Substitutions at the Interface of a Minibinder and a Bacterial NTF2-Family Protein

The surface to picture is a mixed patch on the target. One side is a helix running from D57 through L58, A61, R62 and A65 to H66. Beside it lies the loop D69 to L72, and beyond that come P107, E147 and the stretch Y150 to D153. Greasy spots sit right next to charges. The target is a nuclear transport factor 2 (NTF2) family protein from bacteria, and the binder is a 79-residue minibinder that covers this patch mainly with its first two strands.

Every structure and every outcome here was computed; nothing was measured at the bench.

Target sequence: MAETGDLSNFRDTKAIADELGLWCRIVDTRSLERMPEVFAQDIHWDFGKGTADEGLDLVIARIRAHLVDQVLCGPTQHQLANTRIDIDGDQAESEAYFLAAHAGIGPYAGKTLLQWGNYLDSWRRTDDGWRIVKRVYRIDISDGPLEIVYGNDTGHLWQDGDNRKIDR

Starting binder: SVKKLPDNMNFFIVRKIGKKIYTVILFVKQEEDSKGIKDEDDQKYHVHIVIKTNEGEEIEKDIFLSGKELRKFLKKALQ

Structure prediction before any mutation:
């Protein structure tokens, strides 16, 4: 089968979409050792307002701290919608809306944190597949106790000028 | 950082120092026998500290602080 630009772009689009879904399964099952299947080792993960993690080891540790180590968060479910994927040779850009549900445990048993946001991702083609090299992560709406994910220092995460800070 | 001291609170710090990543989790509880003390600075707190690294190391410590000492400790730890 001869590869044309349209067929190659379709395969690349499918692969990137599958890896975005894989991210959701990895985080929801806490299979964080699989993060390198989606993210580059040199990932830049931008949380906004001049805050970012450099390197996959730091990203993994932060996610583990939020969802496991601080022991306020139980089951999660991350869902994606409205995905756009643009391929340019060995680079790509994607956008996906997300909804992340977080069930509380311990003092937050019976409560849920819902967060609606956006992933804007830059990708690089590697010998082992596509990998995210930059993620711009933004929360647009939150409903429920932020403590479930962020612990009791939640005010700092929504500092001055962050229009994504919403109390509900 | 911490403006008011609730009787149960969790904090965490994730930092890279050199090649090593440290995750410090603080589990803070007000001790039962101090809950009647009205001056927040004189209340008593147990801080259970868990320190983990990306190399699999884990250390746990327990310290006991007054409310005054706790505010100073948290201000330094969370900065």
């Amino acid at each position: 089968m001869a590869e044309t630009g349209d067929l190659s772009n379709f395969r690349d689009t499918k692969a990137i979409a599958d890896e975005l879904g894989l991210w959701c399964r990895i985080v929801d099952t806490r299979s964080l050792e699989r993060m390198p299947e989606v993210f580059a080792q040199d990932i830049h993960w931008d949380f906004g307002k001049g805050t970012a993690d450099e390197g996959l080891d730091l990203v993994i540790a932060r996610i583990r701290a939020h969802l496991v180590d601080q022991v306020l968060c139980g089951p999660t479910q991350h869902q994606l919608a409205n995905t756009r994927i643009d391929i340019d040779g060995d680079q790509a850009e994607s956008e996906a809306y997300f909804l992340a549900a977080h069930a509380g445990i311990g003092p937050y048993a019976g409560k849920t944190l819902l967060q609606w946001g956006n992933y804007l991702d830059s990708w690089r083609r590697t010998d082992d597949g596509w990998r995210i090299v930059k993620r711009v992560y933004r929360i647009d709406i939150s409903d429920g106790p932020l403590e479930i994910v962020y612990g009791n220092d939640t005010g700092h995460l929504w500092q001055d000028g962050d229009n994504r800070k919403i109390d509900r | 950082s911490v403006k008011k001291l609730p009787d149960n609170m969790n904090f965490f710090i994730v930092r890279k120092i050199g090649k090593k990543i440290y995750t410090v989790i603080l589990f803070v509880k007000q001790e039962e026998d101090s809950k009647g003390i009205k001056d927040e600075d004189d209340q008593k707190y147990h801080v259970h500290i868990v320190i983990k690294t990306n190399e699999g190391e884990e250390i746990e410590k327990d310290i006991f602080l007054s409310g005054k000492e706790l505010r100073k400790f948290l201000k330094k730890a969370l900065q």

In the starting model, binder residues V14 and I21 sat against the helix, F12 lay over A65, H66, Q70 and Y150, and K52 paired with D69. Each step below made its substitutions together in the parent, meaning the best design so far.

1. The first step combined I21L, T23D and K16H. After these substitutions, the binder was predicted to show a large loss in affinity relative to the parent. On strand 2, I21 had packed against D57 and L58, while T23 lightly touched A61, A65 and D69. The variant gave no trustworthy pose, so its new contacts are unknown. One likely problem was T23D, which brought a negative charge close to D69. The parent stayed.

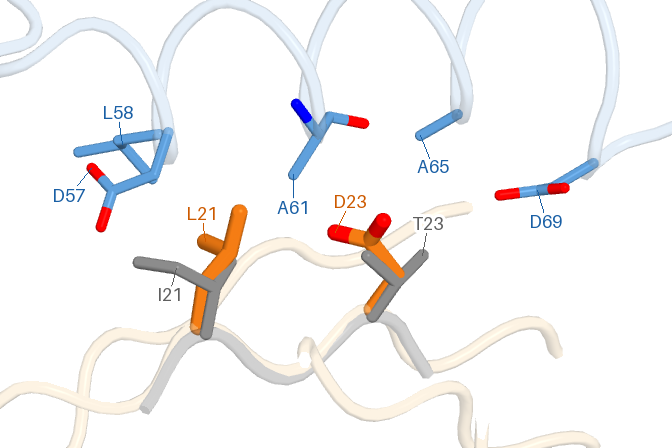
Binder substitutions I21L and T23D near target residues D57, L58, A61, A65 and D69, with old side chains in gray, new ones in orange and the target in blue. Only one of the repeated predictions is pictured each time, with dashes for its possible hydrogen bonds; the text follows the consensus of the predictions, so the two can differ.

2. Next came V14Y, I21W and L78N. In simulations of the complex, this variant was predicted to bind far less favorably than the parent. V14, on strand 1, had packed on A61 and R62, next to I21 on D57 and L58; L78 only grazed D153. The model of the variant was too uncertain to read. Perhaps the two large aromatic side chains were too bulky for places held by V and I. The parent stayed.

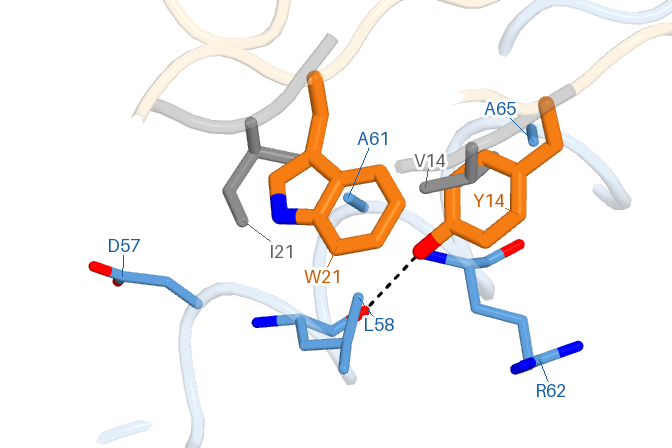
Binder substitutions V14Y and I21W near target residues D57, L58, A61, R62 and A65.

3. This step tried F11K, K19T and I21E. Against the parent, the combination likely lost on binding, by a wide margin. F11 had packed on N152 and D153, and I21 on D57 and L58; K19 sat in a loop away from the target. No reliable placement came back. I21E probably hurt by setting a negative charge beside D57. The parent stayed.

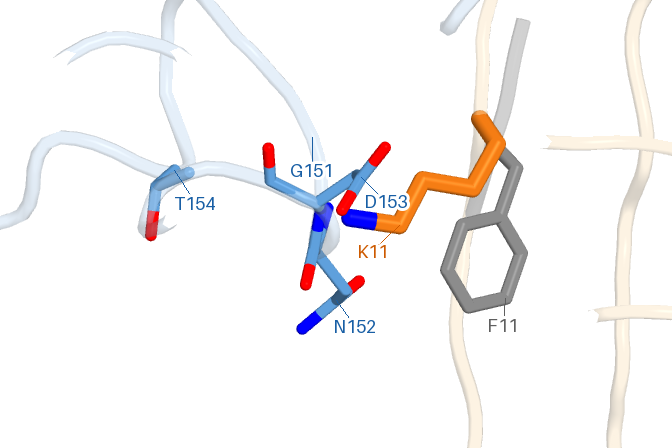
Binder substitution F11K near target residues G151, N152, D153 and T154.

4. Here the substitutions were F12R, I21W and K52R. In this variant, predicted recognition of the target was much poorer than in the parent. F12 had covered A65, H66, Q70 and Y150, and K52 had formed a salt bridge with D69. K52R kept the positive charge, so F12R, which replaced an aromatic ring with a charged chain, is a likelier source of trouble, though I21W changed too. The pose could not be trusted, and the parent stayed.

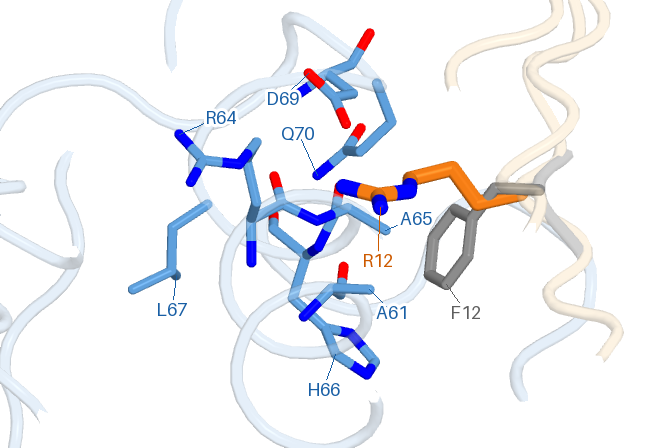
Binder substitution F12R near target residues A61, R64, A65, H66, L67, D69 and Q70.

5. The next set was F12S, V14A and I21Y. With these in place, predicted binding weakened sharply. Positions 12 and 14 are neighbors on the same strand, facing A65, H66 and Y150 in one case and A61 and R62 in the other. Both lost bulk, which probably left less side chain to pack on the target. The modelled complex was again unclear, and the parent stayed.

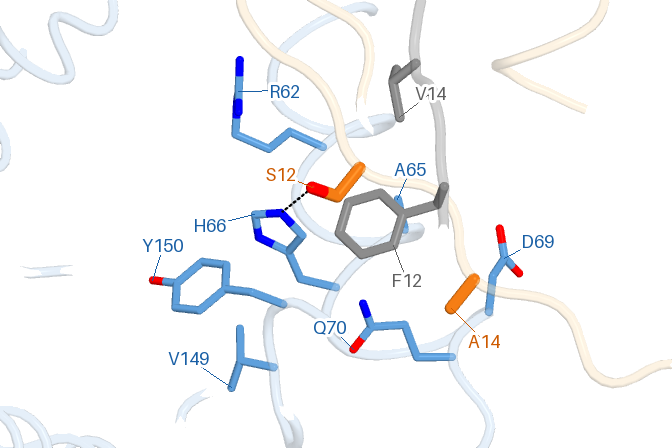
Binder substitutions F12S and V14A near target residues R62, A65, H66, D69, Q70, V149 and Y150.

6. This step brought in N8Q, F12L and K19R. After these substitutions, the binder was predicted to show a plain gain in affinity over the parent. The contacts don't explain it. L12 kept H66 and Q70 but gave up A65 and Y150, Q8 still only grazed N152, and R19 stayed clear of the target. What can be said is that L, unlike R or S, kept position 12 greasy. All three substitutions were carried forward.

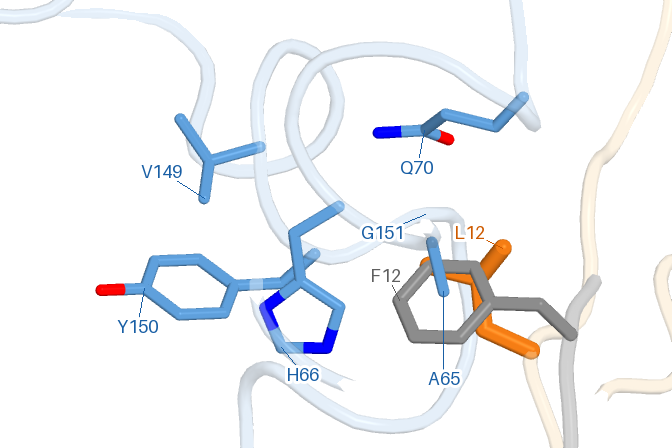
Binder substitution F12L near target residues A65, H66, Q70, V149, Y150 and G151.

7. S1M, P6K and E58K followed. In simulations of the complex, this variant was predicted to bind more favorably than the parent. In the loop before strand 1, P6 had made slight contact with Y108; K6 instead formed a salt bridge with E147. That pairing of opposite charges is the clearest candidate for the gain, but M1 also came near D153, and K58 touched nothing. The step doesn't separate them. All three joined the parent.

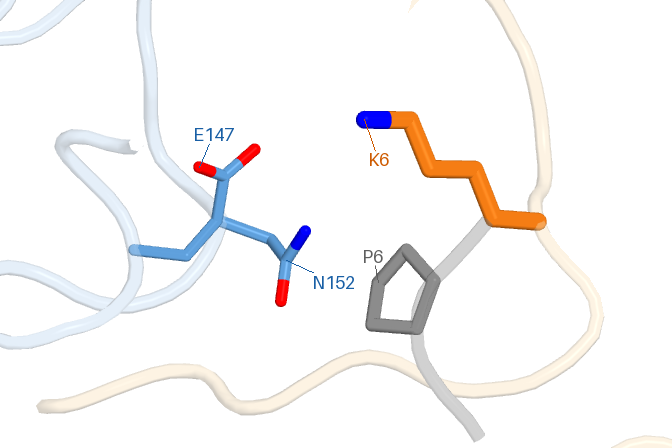
Binder substitution P6K near target residues E147 and N152.

8. Now K6M, Q8H and K52R were tried. Against the parent, they likely lost on binding. M6 could not keep the salt bridge with E147 and only brushed N152. H8 gained packing on P107, and R52 held both its contact and its salt bridge with D69. V14 also lost its backbone hydrogen bond to R62. Losing the charge at position 6 is a reasonable suspect. The parent stayed.

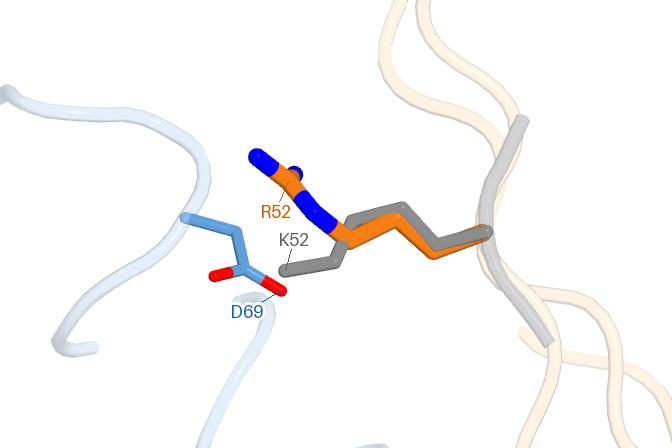
Binder substitution K52R near target residue D69.

9. This step made I21Y, T23L and N54Y. In the variant, predicted recognition of the target was much poorer than in the parent. I21 had packed on D57 and L58, T23 had lightly touched A61, A65 and D69, and N54 had skimmed D57. No dependable pose emerged. A larger, more polar side chain at position 21 may have fitted badly there, but the three changes can't be told apart. The parent stayed.

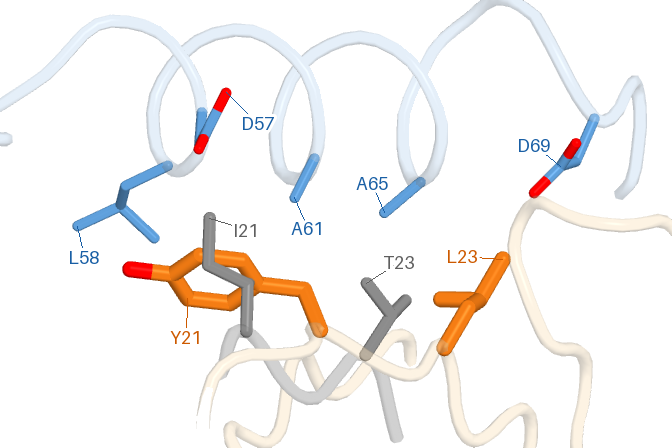
Binder substitutions I21Y and T23L near target residues D57, L58, A61, A65 and D69.

10. Then came K3D, L12F and E55D. With them, predicted binding held about steady. F12 reached A65, H66, V71, L72, Y150 and G151, a broader surface than L12 had covered. Meanwhile N10 lost its side-chain hydrogen bonds to Q70. Those changes may have offset each other. D3 and D55 touched nothing. With no clear gain, the parent kept L12.

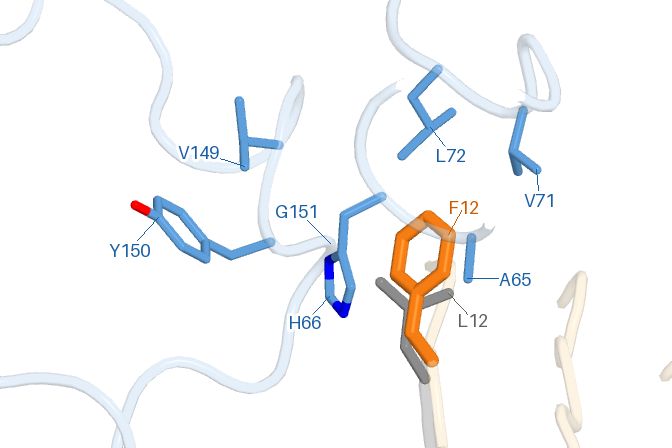
Binder substitution L12F near target residues A65, H66, V71, L72, V149, Y150 and G151.

11. The next trio was L12I, V14E and I25A. After these substitutions, the binder was predicted to show a large loss in affinity relative to the parent. I25, on strand 2, had packed on D69 and Q70, and A25 offers far less to pack with. E14 might have been expected to suit R62, yet the pose was too poorly defined to show any such pairing. The parent stayed.

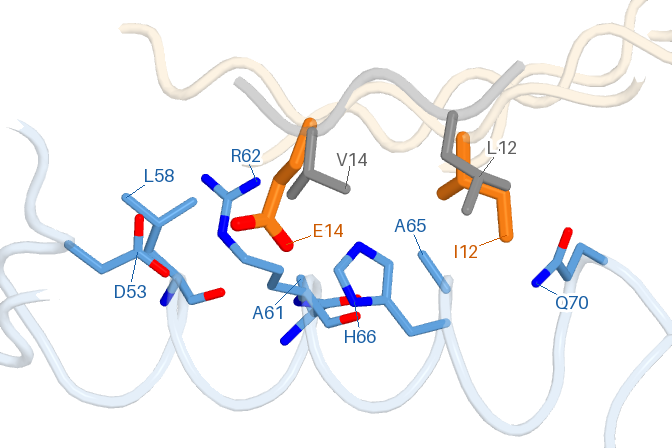
Binder substitutions L12I and V14E near target residues D53, L58, A61, R62, A65, H66 and Q70.

12. L12R, I25D and K52V were made together. In simulations of the complex, the variant was predicted to bind far less favorably than the parent. Two of these changes concern D69: I25D placed a negative charge near it, and K52V removed its positive partner. That charge mismatch probably contributed, alongside the loss of a greasy residue at position 12. The pose was not reliable, and the parent stayed.

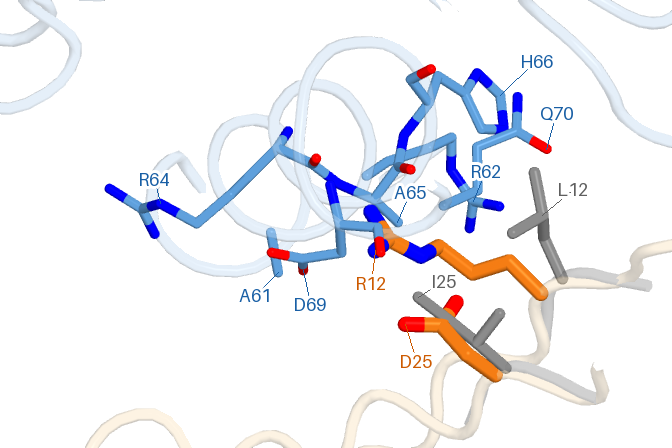
Binder substitutions L12R and I25D near target residues A61, R62, R64, A65, H66, D69 and Q70.

13. This step tested N10I, F11W and L78W. Against the parent, they likely lost on binding, and heavily. This time the contacts could be read. I10 still packed on Q70 and L72 and kept its backbone hydrogen bonds with N152, but lost the side-chain hydrogen bonds to Q70. W11 held N152 and D153, and W78 gained a hydrogen bond to D153. The lost polar contacts may matter, but they hardly account for so large a drop. The parent stayed.

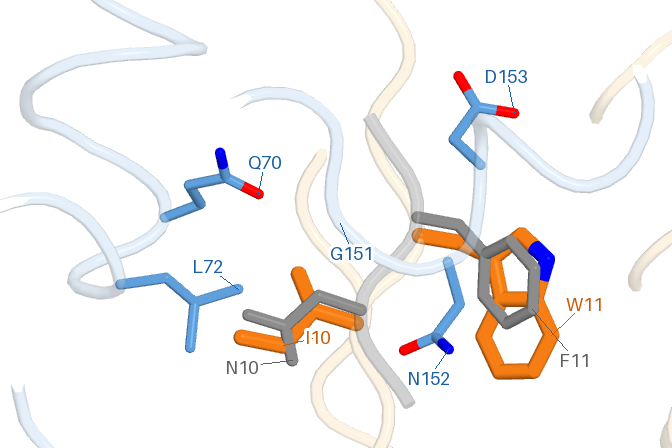
Binder substitutions N10I and F11W near target residues Q70, L72, G151, N152 and D153.

14. N10K, I21A and I25R came next. In this variant, predicted recognition of the target was much poorer than in the parent. R25 might have paired with D69, so charge alone doesn't explain the result. I21A, however, cut back the side chain that had packed on D57 and L58, a likely cost. No believable pose was available, and the parent stayed.

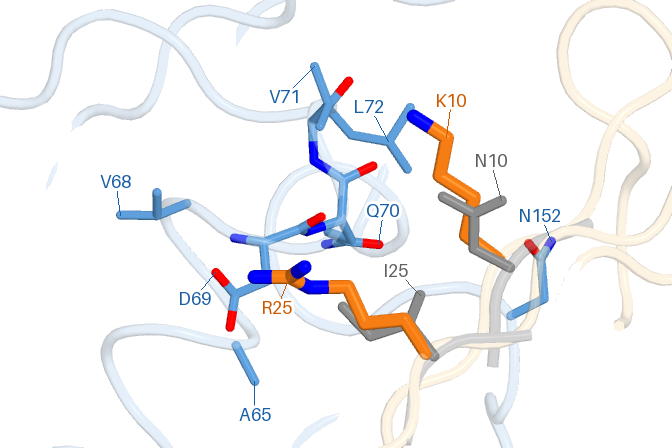
Binder substitutions N10K and I25R near target residues A65, V68, D69, Q70, V71, L72 and N152.

15. The substitutions here were M1L, L12R and V14T. With them, predicted binding weakened sharply. L12 had packed on H66 and Q70, V14 on A61 and R62, and M1 had only skimmed D153. R12 and T14 both made a greasy strip more polar, which probably worked against packing there. The model left the new contacts unresolved, and the parent stayed.

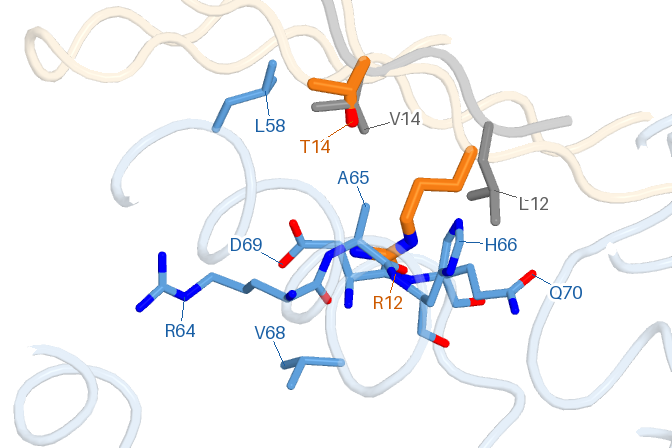
Binder substitutions L12R and V14T near target residues L58, R64, A65, H66, V68, D69 and Q70.

16. M1G, Q8N and F27K were combined. After these substitutions, the binder was predicted to show a loss in affinity relative to the parent. F27, on strand 2, had packed on Q70; K27 made only faint contact with Q70 and V71, perhaps because a charged chain replaced an aromatic one. N8 behaved like Q8, and G1 lost touch with D153. The K6 salt bridge with E147 also disappeared. The parent stayed.

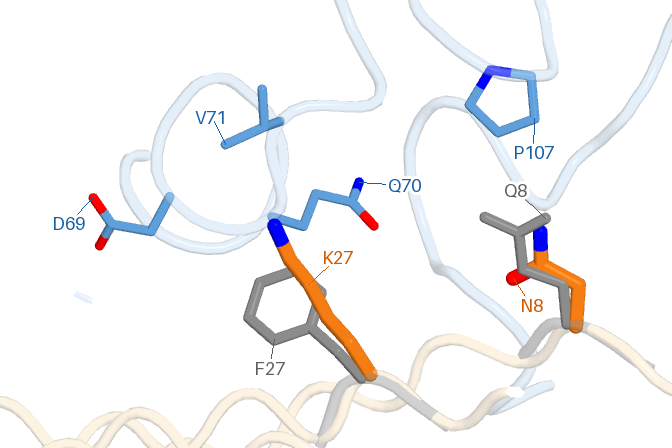
Binder substitutions F27K and Q8N near target residues D69, Q70, V71 and P107.

17. This step joined N10Y, L12F and G36D. In simulations of the complex, the variant was predicted to bind more favorably than the parent. Y10 gave up the side-chain hydrogen bonds to Q70 but packed on L72 and P107, keeping its backbone hydrogen bonds with N152. F12 again spread over A65, H66, V71, Y150 and G151. The added aromatic packing may explain the gain. L12F had earlier come out level in other company, so Y10 may have helped, though D36, which touched nothing, changed too. All three were carried forward.

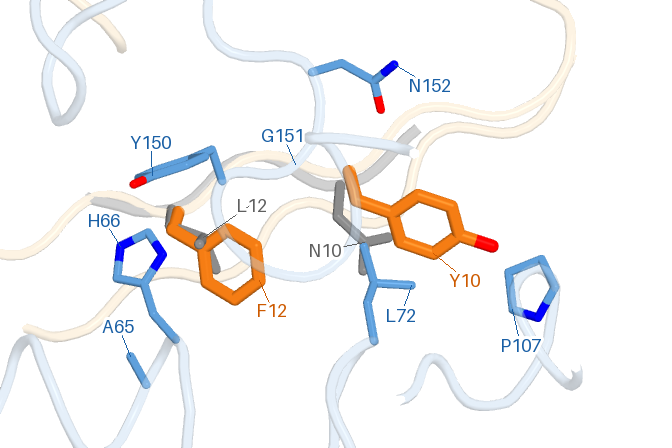
Binder substitutions L12F and N10Y near target residues A65, H66, L72, P107, Y150, G151 and N152.

That variant was the best design overall, with predicted binding far better than the start. It carried S1M, P6K, N8Q, N10Y, K19R, G36D and E58K, with position 12 back to its original F.

Best design: MVKKLKDQMYFFIVRKIGRKIYTVILFVKQEEDSKDIKDEDDQKYHVHIVIKTNEGEKIEKDIFLSGKELRKFLKKALQ

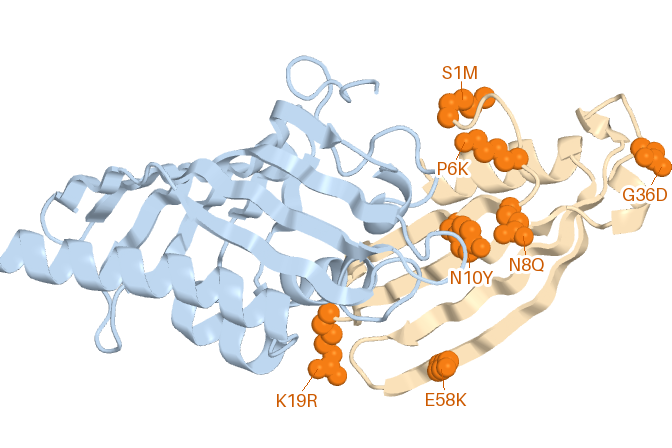
The whole final complex, with the target in pale blue, the binder in pale orange and the side chains that differ from the start as orange spheres.

So what does this target want from a binder? The predictions favor a greasy strip along the two strands, with positive charges at its edges. Against the helix, V14 and I21 were never improved on. Every replacement tried at either position came out far worse, though always in company. Position 12 accepted F or L, while every set containing R, S or I there failed badly. I25 and F27 also look best left greasy, beside V71.

Position 10 seems more flexible. N could hydrogen-bond to Q70, and Y could pack on L72 and P107, but the sets with I or K did poorly. F11 suited N152 and D153, and neither K nor W was part of a better design.

At the edges, the predictions favor K6 facing E147 and K52 facing D69. R52 also kept the D69 salt bridge in the one model that could be read, but both sets containing it fared worse. What to avoid is negative charge near D57 or D69, and charged or undersized side chains in the greasy strip. Because substitutions always came in groups, these are leanings to test one at a time, not settled rules.